# Reading a minibinder's interface with Rictor, change by change

The target was the Rapamycin-insensitive companion of mTOR (Rictor) N-terminal domain-containing protein from placental mammals, possibly just one domain of it.

Target sequence: MAAIGRGRSLKNLRIRGRNDSGEENVPLDLTREPSDNLREILQNVAKLQGVSNMRKLGHLNNFTKLLCDIGHSEEKLGFNYEDIIICLRLALLNEAKEVRAAGLRALRYLIQDSSILQKVLKLKVDYLIARCIDIQQSNEVERTQALRLVRKMITVNASLFPSSVANSLIAVGNDGLQERDRMVRACIAIICELGQNCLPVMKKGYKAHGTFPNVF

Starting 93-residue minibinder: MSLSDIIRYAKKVVKKAKADGAPKEVVKVLEEIVEDLEEVEREPYSSKKKAKLLSGIEDEVLDLILDYKLSIRPELKRLRSMIDSMIRKYRSS

Computed backbone of the complex, before any changes:
């Protein structure tokens, strides 16, 4: 019981350390055209066979570095966002929890505005995100990346927030009320943040009839 | 370049963030990054373990670069580059 000498630094490093790199197996060549690097990344992430999950992880981590170096526009990337999202959606379907977590992280960096968020929702990625936050899953890293992505979606445009993810957050909060783990507290905080930003959308019908004059 | 050099630079980034009025949550994350770097230096971790822990720290710096619009973005990019270089050194040991 008295294992409190570790402090929060070791706890933070444990979470951060589970984001294994994998990129040492797939070195990024910055002398190449950015679109050529991105094409290789997307092709390998989308393959059903012939690319190990460690290599897919490395490609997804290189995607993050590529965005940092190149910038964030379809012109600079050489791809439309829909094609990128389709490939990242396949990462969320992968059997390996590490690949799914990296895909969630990549999506978080991709979603910079409402236009990209709308494309993510049009492509039904929200149902996969909702699955990733299921409390009964034992993968803390995957759920943490899913919750960080959910917070980003609220920050980008709370009025677009999908009911699929909201329902999953509510279910996690309800089922975990007797638990005191960090994941339950994170879900509750996000539900509170969502309620502060999204209530007007739910109440529009009542305001037209005058039943909720003080909500907005 | 050593891990001590990276820690010294990270402390300068914290100081600049405070002087520039960065959000309190950003300053807290940066202070945690300094603490984590100090732990990696202090503890008798293997080179492989140090590279893994530094990769996690690099990810937190990338989060600050890509999720926020901060005045210290150039300094954060330099810090990330220094950490990446150290990761490569530990992986080759």
């Amino acid at each position: 019981m008295a294992a409190i000498g570790r402090g929060r630094s070791l706890k933070n490093l444990r979470i951060r350390g589970r984001n294994d790199s994998g990129e040492e197996n797939v070195p990024l060549d910055l002398t190449r055209e950015p679109s050529d690097n991105l094409r290789e990344i997307l092709q390998n992430v989308a393959k059903l066979q012939g690319v190990s999950n460690m290599r897919k992880l490395g490609h997804l981590n290189n995607f993050t570095k590529l965005l940092c170096d190149i910038g964030h526009s379809e012109e600079k990337l050489g791809f439309n966002y829909e094609d990128i999202i389709i490939c990242l959606r396949l990462a969320l379907l992968n059997e390996a929890k590490e690949v799914r977590a990296a895909g969630l992280r990549a999506l978080r960096y991709l979603i910079q505005d409402s236009s990209i968020l709308q494309k993510v929702l049009k492509l039904k990625v929200d149902y996969l995100i909702a699955r990733c936050i299921d409390i009964q899953q034992s993968n803390e890293v995957e759920r943490t990346q899913a919750l960080r992505l959910v917070r980003k979606m609220i920050t980008v445009n709370a009025s677009l927030f999908p009911s699929s993810v909201a329902n999953s957050l509510i279910a996690v909060g309800n089922d975990g009320l007797q638990e005191r783990d960090r994941m339950v507290r994170a879900c509750i905080a996000i539900i509170c943040e969502l309620g502060q930003n999204c209530l007007p959308v739910m109440k529009k019908g009542y305001k037209a009839h005058g039943t909720f004059p003080n909500v907005f | 370049m050593s891990l001590s050099d990276i820690i010294r630079y990270a402390k300068k980034v914290v100081k600049k963030a405070k002087a520039d009025g960065a959000p309190k949550e950003v300053v807290k994350v940066l202070e945690e990054i300094v603490e984590d770097l100090e732990e990696v230096e202090r503890e008798p971790y293997s080179s492989k373990k140090k590279a893994k822990l530094l990769s996690g720290i690099e990810d937190e710096v990338l989060d600050l670069i890509l999720d926020y619009k901060l005045s210290i973005r150039p300094e954060l990019k330099r810090l990330r580059s220094m950490i990446d270089s150290m990761i490569r050194k530990y992986r080759s040991s």

All structures and binding effects here were computed, not measured.

The site was rich in positive charge. The binder's helix 3 lay against the target's Lys65, Cys68, Arg105, Arg108, Tyr109, Arg148 and Lys152, while its helix 2 met Leu10 and Arg16 near the target's N-terminus. Each trial changed the best binder so far, called the template.

## Trial 1

With Val27 to Ile and Gly56 to Asn installed, the binder was predicted to be about equivalent. Position 27, in helix 2, made no lasting contact either way. Asn56, in helix 3, only grazed the target's Arg18 as the pose shifted. The template stayed.

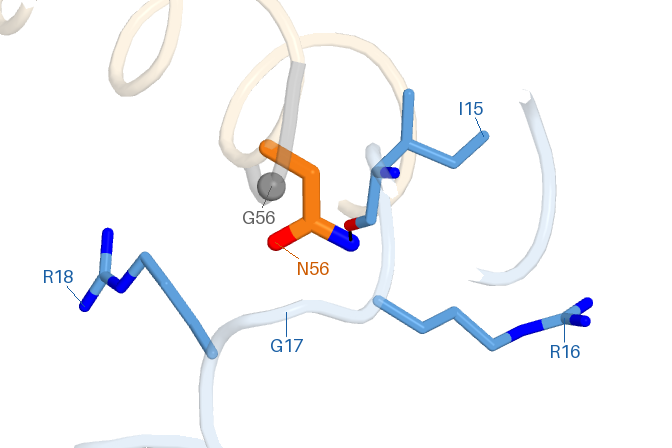
Gly56 to Asn near the target's Arg16 and Arg18, with old side chains gray, new ones orange and target residues blue. The close-ups each come from a single predicted structure, whose polar contacts are dashed; the discussion ignores those that don't recur across predictions.

## Trial 2

When Asp59 became Gly and Asp63 became Leu, predicted binding fell sharply, and no reliable pose emerged. Both helix 3 aspartates had formed salt bridges with the target's Arg105, and Asp63 also with Arg108 and Arg148. Removing both charges probably left that cluster uncompensated.

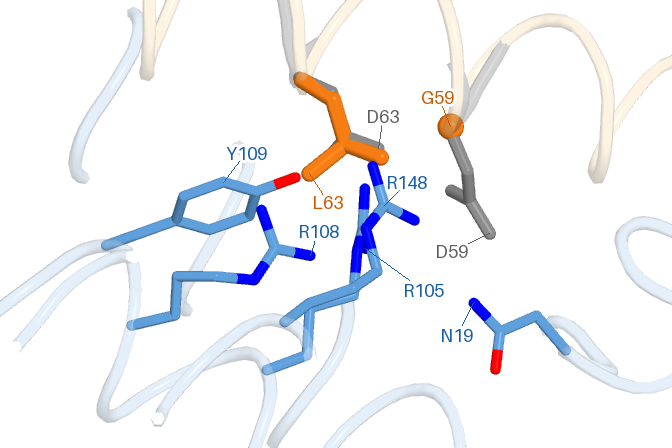
Asp59 to Gly and Asp63 to Leu, laid onto the template's pose by the target's Arg105, Arg108 and Arg148.

## Trial 3

Once Glu35 to Ile, Glu39 to Ser, Leu62 to Phe and Asp63 to Glu were introduced, the modelled interaction weakened greatly, leaving the pose uncertain. Glu39 had rested on the target's Leu10, and Leu62 on its Cys68. Glu63 kept the charge, so larger side chains on helix 3 may have fitted poorly, though no change was isolated.

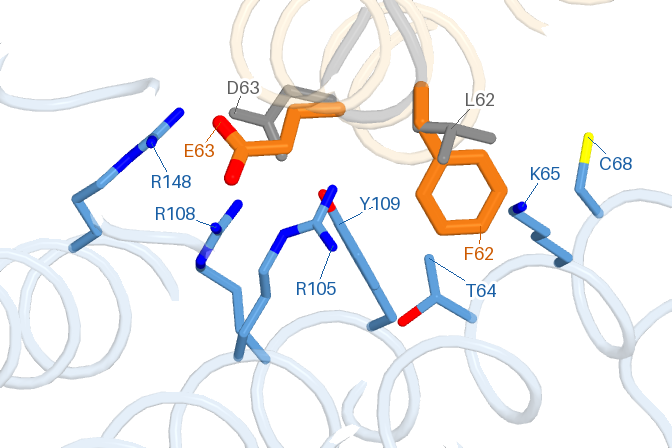
Leu62 to Phe and Asp63 to Glu, laid onto the template's pose near the target's Cys68 and Arg105.

## Trial 4

Changing Leu53 to Val, Ile57 to Tyr, Leu66 to Glu and Asp67 to Glu, all in helix 3, seemed to hurt predicted binding. The binder docked differently. Glu66 traded leucine's packing on the target's Tyr109 for salt bridges to Arg16 and Arg105, while Glu67 kept the target's Arg108 but lost Lys152. Positions 53 and 57 lost their light touch on its Leu13.

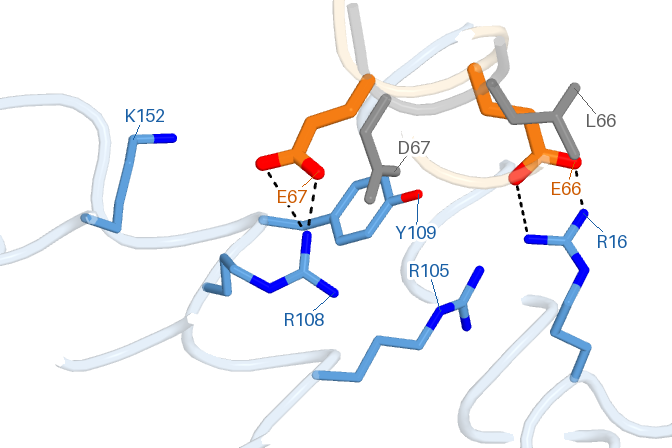
Leu66 to Glu and Asp67 to Glu by the target's Arg105, Arg108 and Tyr109, with the old binder laid onto the new pose.

## Trial 5

With Leu66 to Gly and Asp84 to Arg, the binder was predicted to be far inferior and had no dependable pose. Glycine removed the side chain covering the target's Tyr109 and tends to destabilize helices. Arg84, in helix 4, put a positive charge where aspartate had paired with the target's Lys65. Either could have been responsible.

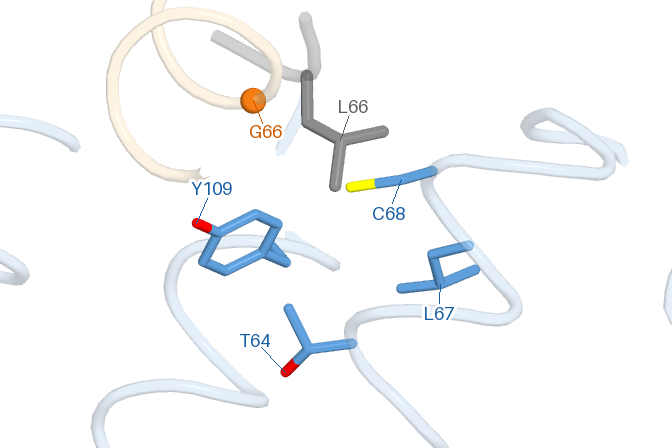
Leu66 to Gly near the target's Cys68 and Tyr109.

## Trial 6

When Glu32 became Asp, Gly56 Asn, Asp59 Asn and Leu66 Glu, predicted binding rose sharply, making this the template. In a shifted pose, Glu66 still packed on the target's Tyr109, but also hydrogen-bonded to Gln112 and paired with Lys152, which leucine cannot do.

Asn59 traded its salt bridge for a hydrogen bond to the target's Asn61, Asn56 bonded to its Asn19, and Asp32 let go of its Arg16. Asn56 and Glu66 had each appeared before without a gain, so the combination probably mattered.

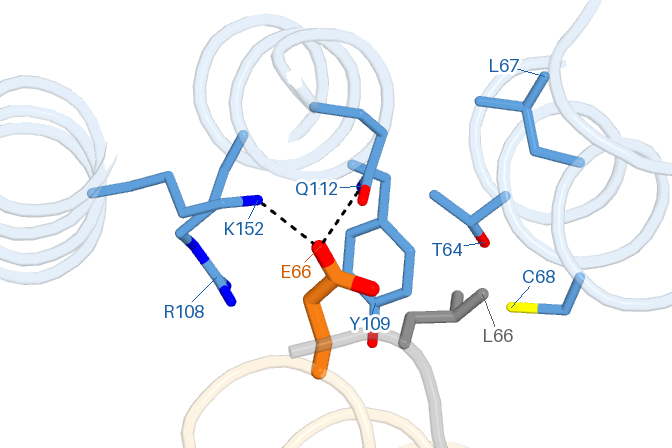
Leu66 to Glu among the target's Tyr109, Gln112 and Lys152.

## Trial 7

Once Glu39 to Gln and Tyr45 to Met were introduced, the modelled interaction persisted much as before. Position 39 went from brushing the target's Arg16 to brushing its Asn12, and loop position 45 stayed off the interface. The template was kept.

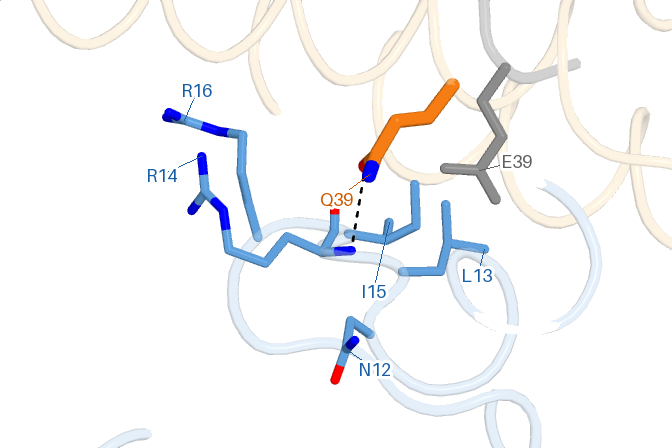
Glu39 to Gln near the target's Asn12 and Arg16.

## Trial 8

Changing Asp32 to Asn, Lys52 to Ile, Leu62 to Ile and Arg91 to Val seemed to hurt predicted binding badly. Lys52 and Arg91 had hydrogen-bonded to the target's Glu23 backbone and Asn25, respectively, which hydrophobic side chains cannot do. Ile62 touched the target's Tyr109 instead of Cys68, and in the shifted pose Glu66 lost its polar partners.

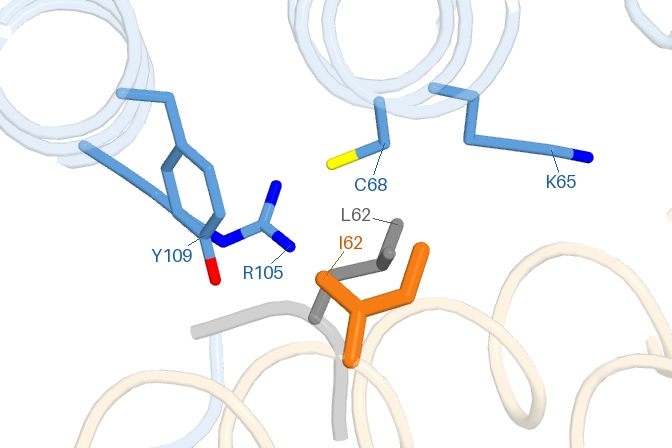
Leu62 to Ile near the target's Cys68 and Tyr109.

## Trial 9

With Leu53 to Phe and Asp63 to Pro, the binder was predicted to be far inferior and could not be placed reliably. Leu53 had only skimmed the target's Ile15. Proline was the likelier cause, since it removed Asp63's arginine pairings and could kink helix 3.

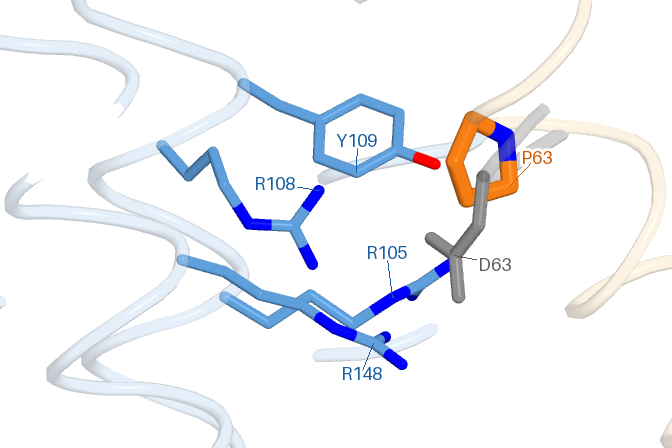
Asp63 to Pro, laid onto the template's pose by the target's Arg105, Arg108 and Arg148.

## Trial 10

When Asp36 became Val and Leu53 became Ile, predicted binding went up, and both were carried forward. Val36, in helix 2, packed on the target's Leu13, where aspartate had lain against Ile15. Ile53 now sat more fully on that isoleucine. As the pose shifted, Asn56 also reached the target's Leu13 and Asp32 its Leu10. This greasy patch apparently suited nonpolar partners.

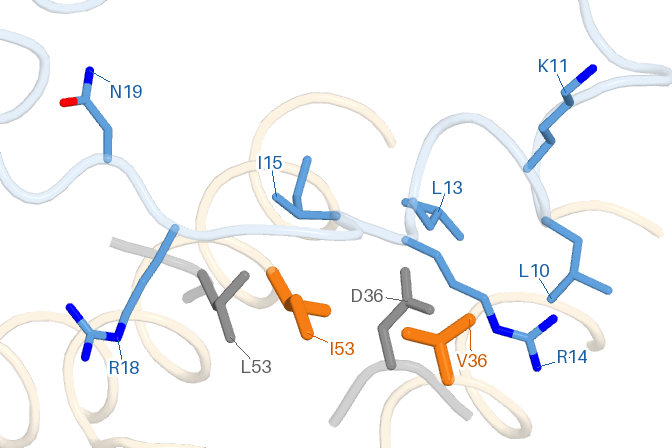
Asp36 to Val and Leu53 to Ile beside the target's Leu13 and Ile15.

## Trial 11

Once Asn59 to Asp and Glu66 to Asp were introduced, the modelled interaction weakened greatly. Asp59 regained its salt bridge to the target's Arg105 but lost Asn61. Asp66 kept glutamate's partners and added the target's Arg108. However, the pose moved, and helix 2 lost contacts with the target's Ala3, Leu10 and Leu13, perhaps outweighing the new salt bridges.

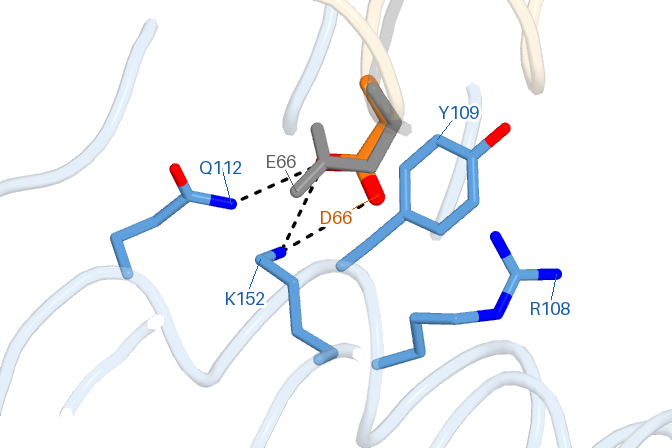
Glu66 to Asp among the target's Arg108, Tyr109, Gln112 and Lys152.

## Trial 12

Changing Glu66 to Ile and Arg80 to Tyr seemed to hurt predicted binding badly. Ile66 still packed on the target's Tyr109 but could not bond to Gln112 or Lys152. Tyr80 gave up helix 4's salt bridge to the target's Asp69. Both polar losses plausibly contributed.

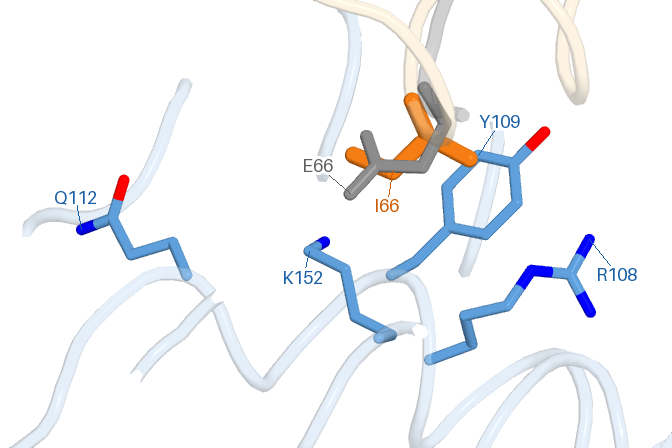
Glu66 to Ile by the target's Tyr109, Gln112 and Lys152.

## Trial 13

With Glu39 to Arg, Glu58 to Arg and Asp63 to Lys, the binder was predicted to be far inferior, with no trustworthy pose. These acids had paired with the target's Arg14, Lys65 and arginine cluster, respectively. Reversing their charges probably turned attraction into repulsion.

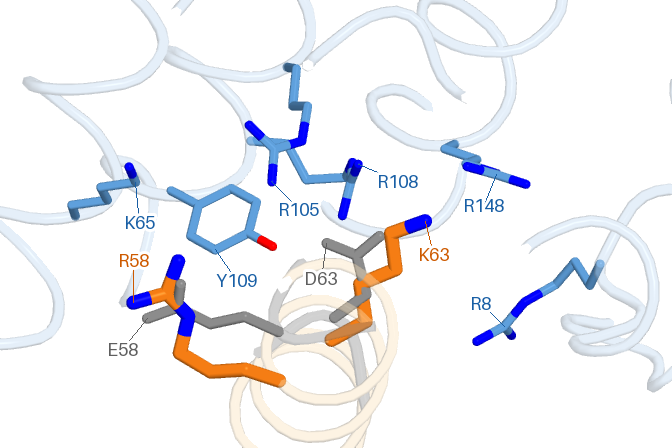
Glu58 to Arg and Asp63 to Lys near the target's Lys65, Arg105 and Arg108.

## Trial 14

When Lys49 became Ser, Glu60 Gln, Leu64 Met and Asp67 Tyr, all along helix 3, predicted binding fell sharply. Tyr67 leaned on the target's Arg148 in place of salt bridges to Arg6 and Arg108. Short Ser49 lost the target's Ile15, Gln60 moved onto it from Leu13, and position 64 made no steady contact. The lost salt bridges were one plausible cause.

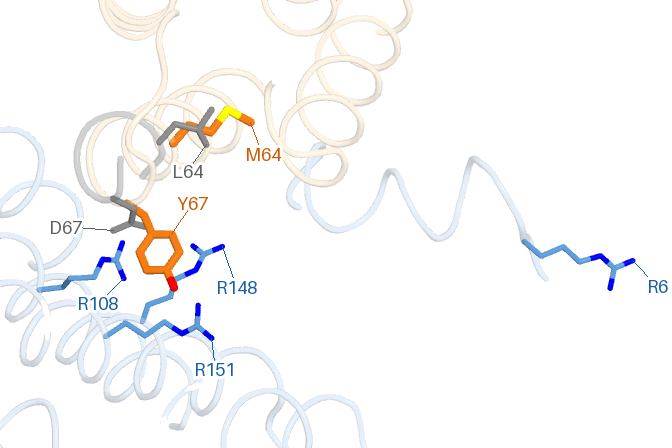
Asp67 to Tyr and Leu64 to Met near the target's Arg6, Arg108 and Arg148.

## Trial 15

Once Glu35 to Asp, Asn56 to Phe and Arg80 to Ala were introduced, the modelled interaction weakened greatly. Phe56 still packed on the target's Leu13. But the shorter Asp35 lost the target's Leu10 and Arg14, Ala80 lost its Asp69, and Glu39 also slipped off Arg14. Losing these charge pairs likely mattered.

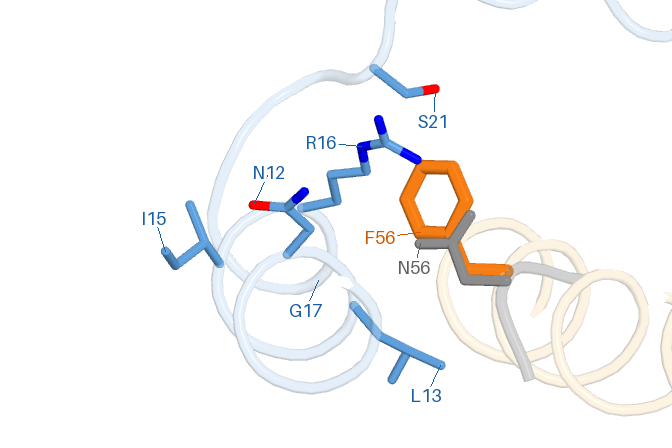
Asn56 to Phe near the target's Leu13 and Ile15.

## Trial 16

Changing Ser55 to Asn, Leu62 to Met and Glu75 to Asp seemed to help predicted binding, giving a new template. Ser55 had scarcely reached the target's Asn61, whereas Asn55 hydrogen-bonded to its Glu23 and Lys65. Flexible Met62 extended leucine's packing on the target's Cys68 to Thr64, Lys65 and Tyr109. Asp75 stayed off the interface, so the helix 3 pair probably supplied the gain.

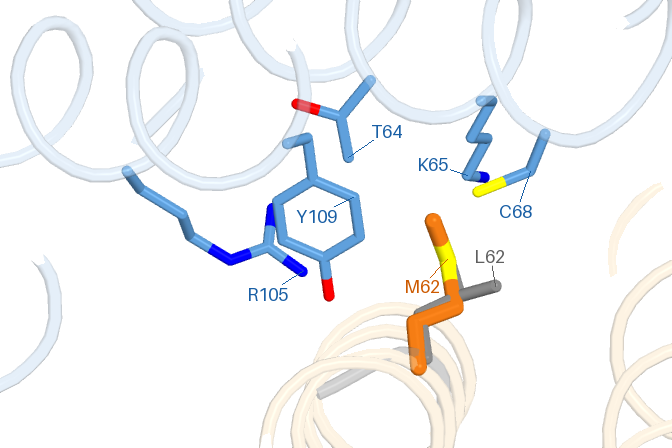
Leu62 to Met among the target's Thr64, Lys65, Cys68 and Tyr109.

## Trial 17

With Glu58 to Asp, Leu64 to Lys and Glu66 to Thr, the binder was predicted to be far inferior. The shorter Asp58 lost its salt bridge to the target's Lys65. Thr66 kept the target's Tyr109 and Gln112, but held Lys152 only through a backbone hydrogen bond. Lys64 made no steady contact, and helix 2 slid off the target's Ala3 and Arg6.

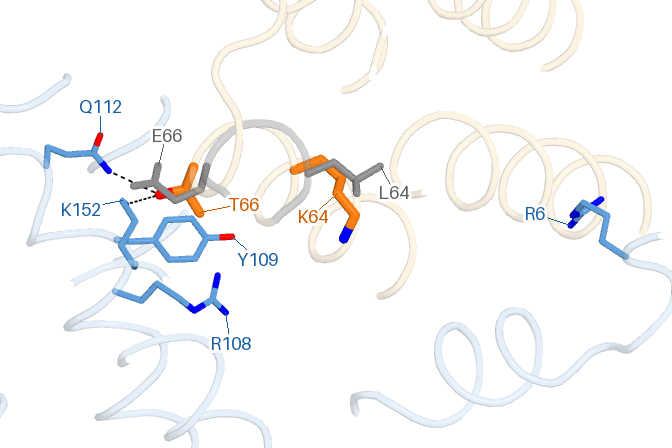
Glu66 to Thr and Leu64 to Lys near the target's Arg6, Tyr109 and Lys152.

## What this target wants

The best design came from trial 16 and retained the changes from trials 6 and 10. Its interface was confidently modelled, and its predicted binding far exceeded the starting binder's.

Final sequence: MSLSDIIRYAKKVVKKAKADGAPKEVVKVLEDIVEVLEEVEREPYSSKKKAKILNNIENEVMDLIEDYKLSIRPDLKRLRSMIDSMIRKYRSS

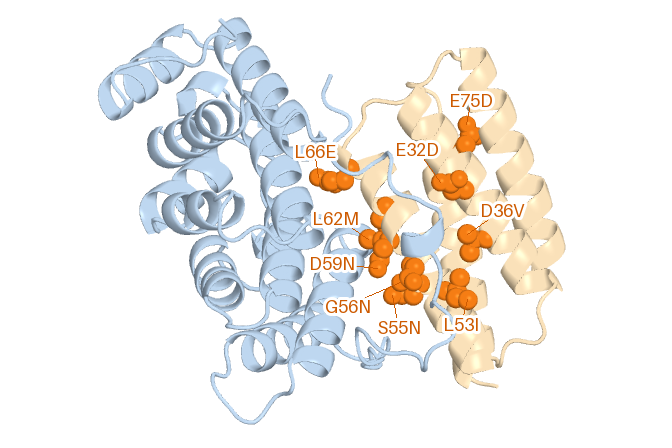
The final complex, with the target pale blue, the binder pale orange and side chains that differ from the start as orange spheres.

Every trial combined changes, so single-position preferences remain inferences. The predictions favored an acidic helix 3: Asp63 against the target's Arg105, Arg108 and Arg148, Asp67 against its Arg6 and Arg108, Glu58 reaching its Lys65, and Glu66 spanning its Tyr109, Gln112 and Lys152.

Between these acids, they favored neutral hydrogen-bonding asparagines at 55 and 59, and flexible Met62 over the target's Cys68. Nonpolar Val36 and Ile53 suited the target's Leu13 and Ile15, while the binder's Glu35 and Arg80 paired with Arg14 and Asp69 at the edges.

The predictions argued against replacing Asp63, shortening the interface glutamates, or pointing positive charges at the basic patch. Extra negative charge was not enough on its own: the favored designs held both the arginine cluster and the target's N-terminal stretch.